The starting design is a nanobody set against the bacterial UPF0102 protein CEN88_357.

Target: MGDARKILGFRGEKRAVQFLVRKNYQILDQNLRLKFGEIDILAADGDDIVIVEVKTKTGDEMGNPLEQIDKKKRKKLLLLAREIYRLYPDRNIRIDAIGIEDNKIDHIKNAVGFE

Starting nanobody: QVQLVESGGGLVQAGGSLRLSCAVSGRTVIIRADGWFRQAPGKEREFVATIDIVRQETLYADSVKGRFTISRDTAKNMVFLQMNSLKIEDTALYYCAVLLPSLSYNPEDPSDWNYWGQGTQVTVSS

Every structure and binding outcome here is computed rather than measured. Numbering is sequential along each chain, and residues are the nanobody's unless assigned to the target.

I30 in CDR1 and V54 in CDR2 cover a largely hydrophobic target patch including L28, L32, L42 and Y88, while R32 and R55 form salt bridges with target D29. CDR3 mostly follows target residues A4 to L8. Each variant is built on the template, the best design so far.

## Variant 1

Q: What does V54I+R55K+L103G do to CDR2 and CDR3 binding?

A: The modelled interaction gets weaker, so the template stays. I54 still covers the patch, but K55 loses arginine's salt bridge to target D29, and G103 leaves target L8 and I27. The pose also shifts, making blame hard to assign.

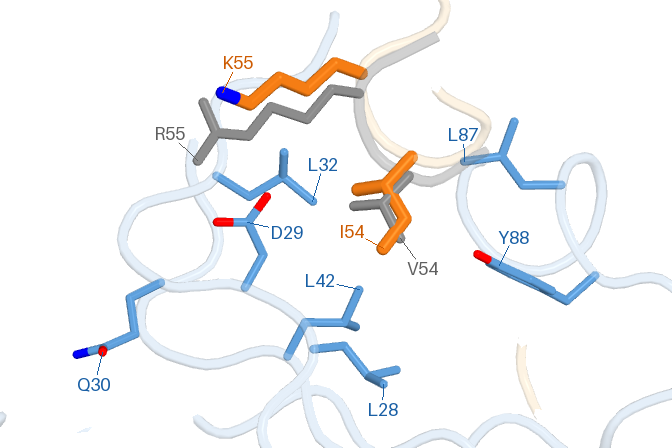
V54I+R55K near target D29, L32 and Y88, with old side chains gray, new ones orange and target residues blue. Throughout, dashed lines are the polar contacts of just the one model drawn; the text goes by what most predictions agree on, which may be fewer bonds.

## Variant 2

Q: How does I53P+P101I+N106K, in the same loops, fare?

A: It is a far poorer predicted binder and is dropped. The original residues touch target Y88, L28 and A4/R5, respectively. The variant cannot be placed reliably; adding and removing prolines may reshape both loops.

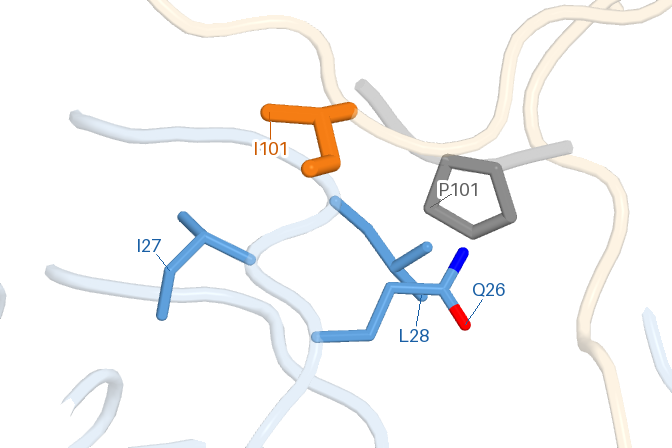
P101I beside target Q26, I27 and L28.

## Variant 3

Q: What follows from S104Q+P107I in CDR3?

A: Predicted binding is about the same, and the template stays. Q104 only grazes target I7, and I107 gives up proline's packing on target A4 and K6. Backbone hydrogen bonds to target K6 and L8 also vanish, suggesting this stretch contributes little.

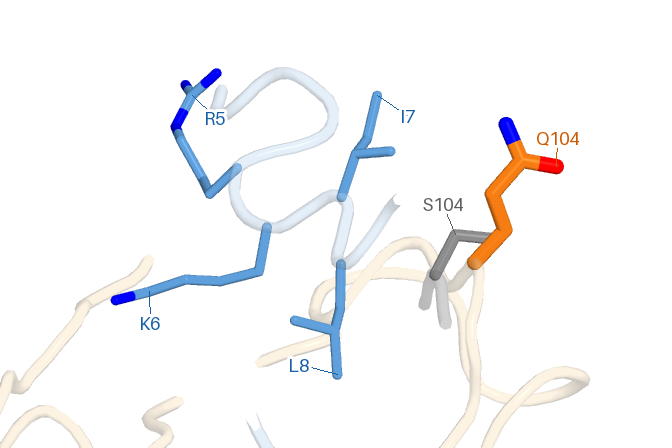
S104Q beside target R5 through L8.

## Variant 4

Q: What about T28S+Y105P+D112N, spanning CDR1 and CDR3?

A: The modelled interaction holds about level, leaving the template unchanged. Position 28 still skims target D47 and R91. P105 loses tyrosine's backbone bond to target K6, and neutral N112 loses the salt bridge to target R5. A new bridge from R27 to target D90 may compensate.

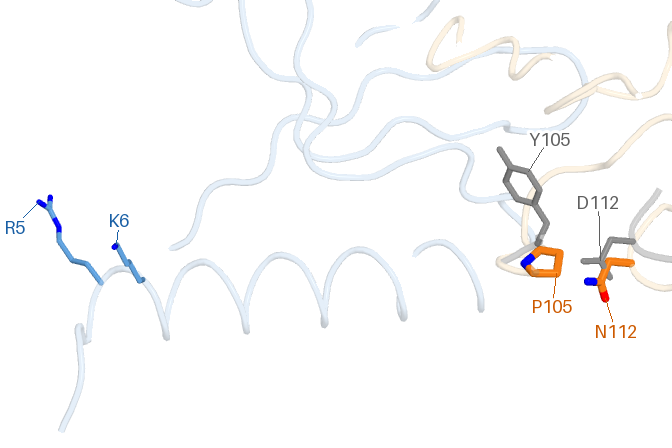
Y105P+D112N near target R5 and K6.

## Variant 5

Q: How does T28S+S102R, also in CDR1 and CDR3, compare?

A: It is a better predicted binder and becomes the template. Where serine only brushed the target, R102 makes a backbone-to-backbone hydrogen bond with target I27. S28 stays peripheral, and bonds to target K6 and L8 disappear. The new bond plausibly explains the gain, though S102R is not tested alone.

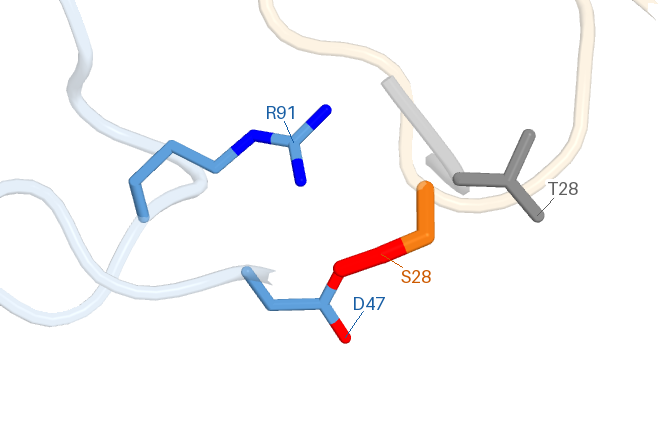
T28S beside target D47 and R91.

## Variant 6

Q: What does L100T+S104Y+N114D do in CDR3?

A: The modelled interaction gets stronger, and all three mutations carry forward. None of these positions had a steady target contact, and now T100 merely grazes target Q26. The contacts do not explain the gain.

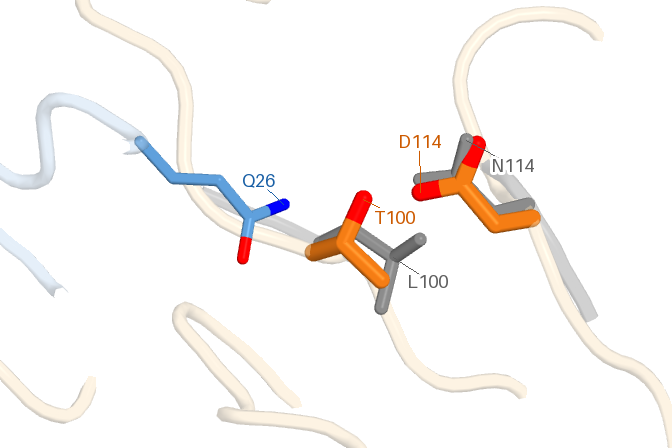
L100T+N114D with target Q26.

## Variant 7

Q: What happens with R27V+I30S+I31V+L103N, mostly in CDR1?

A: The modelled interaction gets much weaker, and the template stays. In the template, R27 and I31 hydrogen-bond to the target's Y88 to R91 loop, I30 nestles against target L28, A44 and I49, and L103 lies on target I27, D29 and Q30. No dependable pose emerges for the variant. Polar replacements at 30 and 103 may sacrifice hydrophobic packing.

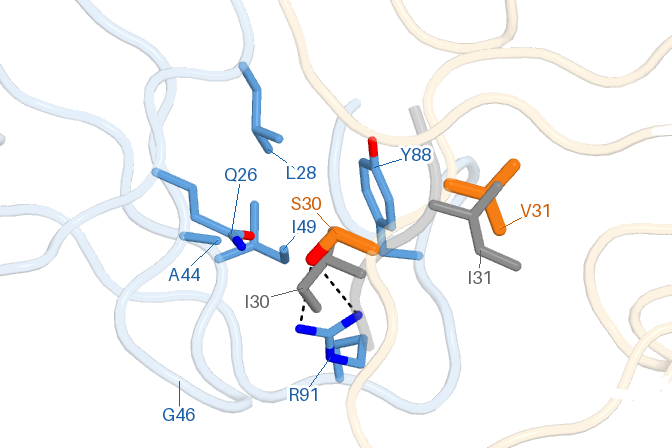
I30S+I31V among target L28, A44, I49, Y88 and R91.

## Variant 8

Q: And R27I+S28T+V29I+R102Y, in CDR1 and CDR3?

A: This far poorer predicted binder is set aside. I27 loses arginine's hydrogen bonds to target D90 and R91, and Y102 loses the backbone bond to target I27. T28 remains peripheral and I29 keeps its bond to target R91, so the arginine replacements seem the likelier causes.

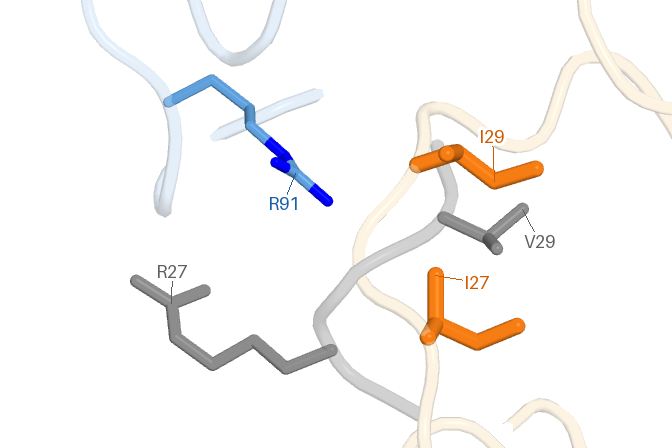
R27I+V29I near target R91, with the old binder laid onto the new pose.

## Variant 9

Q: What comes of S28K+R32G+V54K in CDR1 and CDR2?

A: A much weaker modelled interaction results, and nothing carries forward. The pose is too uncertain to read. Glycine removes the side chain that paired with target D29, and lysine puts a charge where V54 met target L32, L42 and Y88; either could be costly. S28 had little contact to lose.

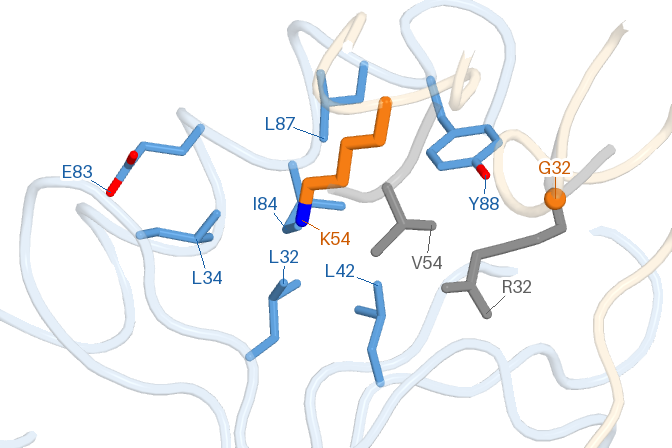
V54K+R32G near target L32, L42 and Y88, with the variant laid onto the template's pose.

## Variant 10

Q: How does CDR3 take R102S+L103Y+Y105P+P107G?

A: The variant is a poorer predicted binder, so the template stands. S102 loses the backbone bond to target I27, and bulkier Y103 loses leucine's packing, while positions 105 and 107 remain unengaged. The pose shifts, and a new bond from R55 to the backbone of target Q30 apparently cannot compensate.

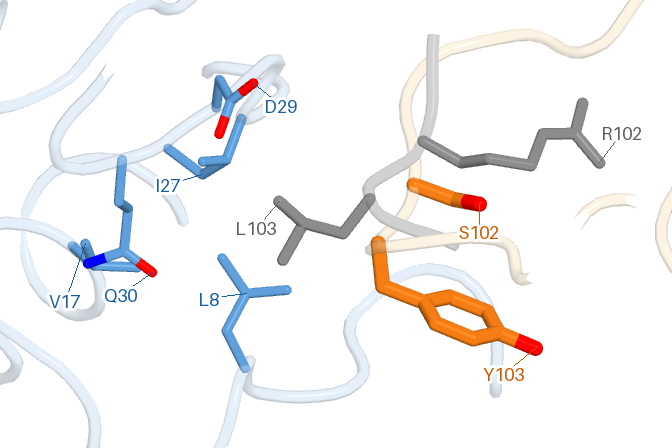
L103Y+R102S near target I27, D29 and Q30.

## Variant 11

Q: What does I30L+V54L+P101G+L103I do across the three CDRs?

A: It weakens the modelled interaction and is not kept. L30 no longer packs against target A44, D47 or R91, L54 loses target L28 and D29, and I103 loses target I27. G101 trades proline's packing for a backbone bond to target Q26. Despite new packing of I53 on target L87, the result suggests that shape matters as well as hydrophobicity.

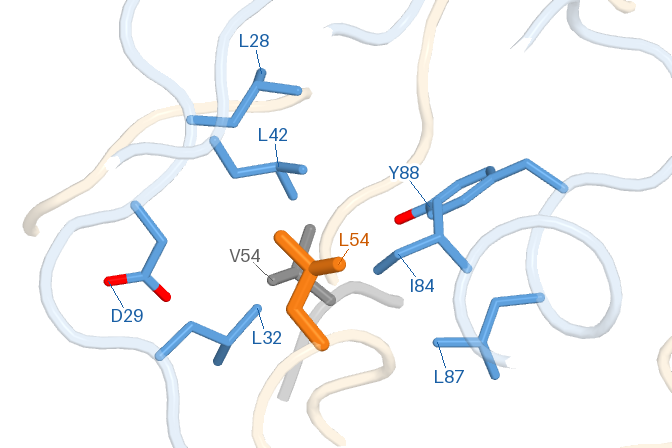
V54L among target L28, L32, L42 and Y88.

## Variant 12

Q: What is the effect of Y105F+E108R in CDR3?

A: Predicted binding is essentially unchanged, and the template stays. Neither position steadily touches the target before or after, which may be why removing a hydroxyl and reversing a charge matter little.

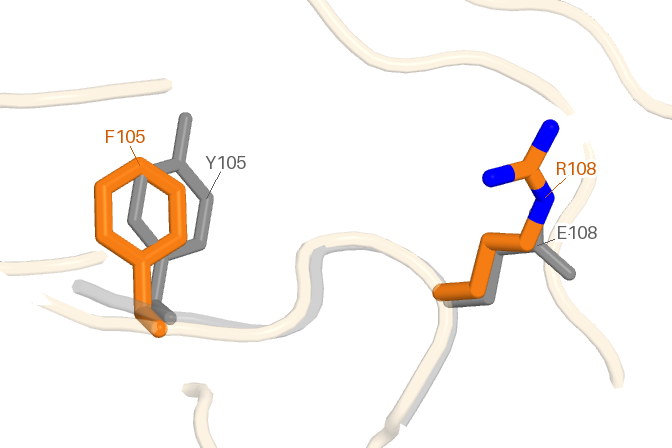
Y105F+E108R, with no target residue close enough to draw.

## Variant 13

Q: Where does S28R+R32V+R102K, in CDR1 and CDR3, lead?

A: It gives a poorer predicted binder and is dropped. R28 gains a salt bridge to target D47, and R55 a hydrogen bond to target Q30. However, V32 loses arginine's bridge to target D29 and its bond to the backbone of target L28. K102 also leaves target I27, hinting that positive charge alone is insufficient there.

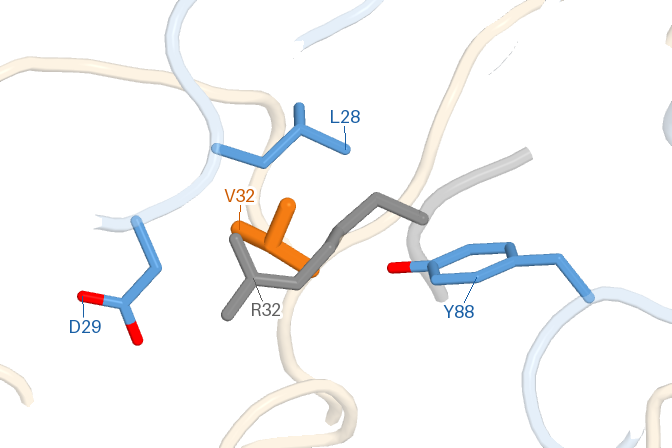
R32V beside target L28, D29 and Y88.

## Variant 14

Q: How does D34L+Y105F+E108R+D109S, in the same loops, fare?

A: The modelled interaction gets stronger, making this the template. No mutated position steadily contacts the target before or after. Elsewhere, R27 gains a salt bridge to target D90 and framework R72 bonds to the backbone of target L87, while I30 loses target Y88. Since Y105F+E108R alone changed little, D34L, D109S or both probably contribute indirectly.

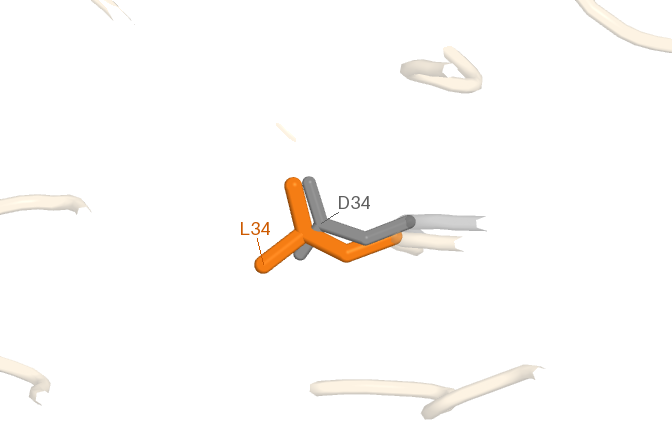
D34L, with no target residue close enough to draw.

## Variant 15

Q: What does I53V+R102S do in CDR2 and CDR3?

A: It makes a poorer predicted binder, and the template stays. V53 still rests on target Y88, but S102 loses the backbone bond to target I27, and neighbouring L103 slips off target D29 and Q30. Arginine may help position this backbone, though the mutations are not separated.

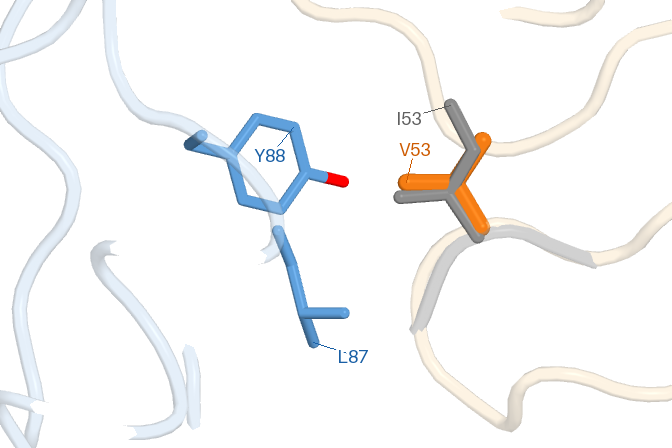
I53V beside target L87 and Y88.

## What this target wants

Variant 14 is the best design overall, a far better predicted binder than the start. It carries T28S+D34L+L100T+S102R+S104Y+Y105F+E108R+D109S+N114D.

Final nanobody: QVQLVESGGGLVQAGGSLRLSCAVSGRSVIIRALGWFRQAPGKEREFVATIDIVRQETLYADSVKGRFTISRDTAKNMVFLQMNSLKIEDTALYYCAVLTPRLYFNPRSPSDWDYWGQGTQVTVSS

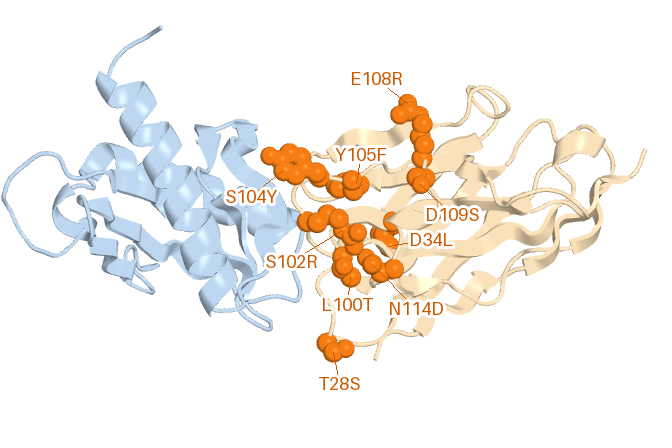
The final complex, with the target pale blue, the binder pale orange and side chains that differ from the start as orange spheres.

The predictions favor branched hydrophobic side chains on the target's strands: I30 against target L28, A44 and I49, and V54 against target L32, L42 and nearby Y88. Alongside, they favor arginines at 32 and 55 to pair with target D29. R27 and the backbones of V29 and I31 hold the target's Y88 to R91 loop. In CDR3, P101, R102 and L103 follow target Q26 to Q30, and of the residues tried at 102, only arginine shows the backbone bond.

The predictions disfavor combinations that make positions 30 or 54 polar, reshape them to leucine, or replace L103 or the interface arginines. Contacts with target A4 to L8 appear dispensable, while mutations away from the interface can still improve predicted binding.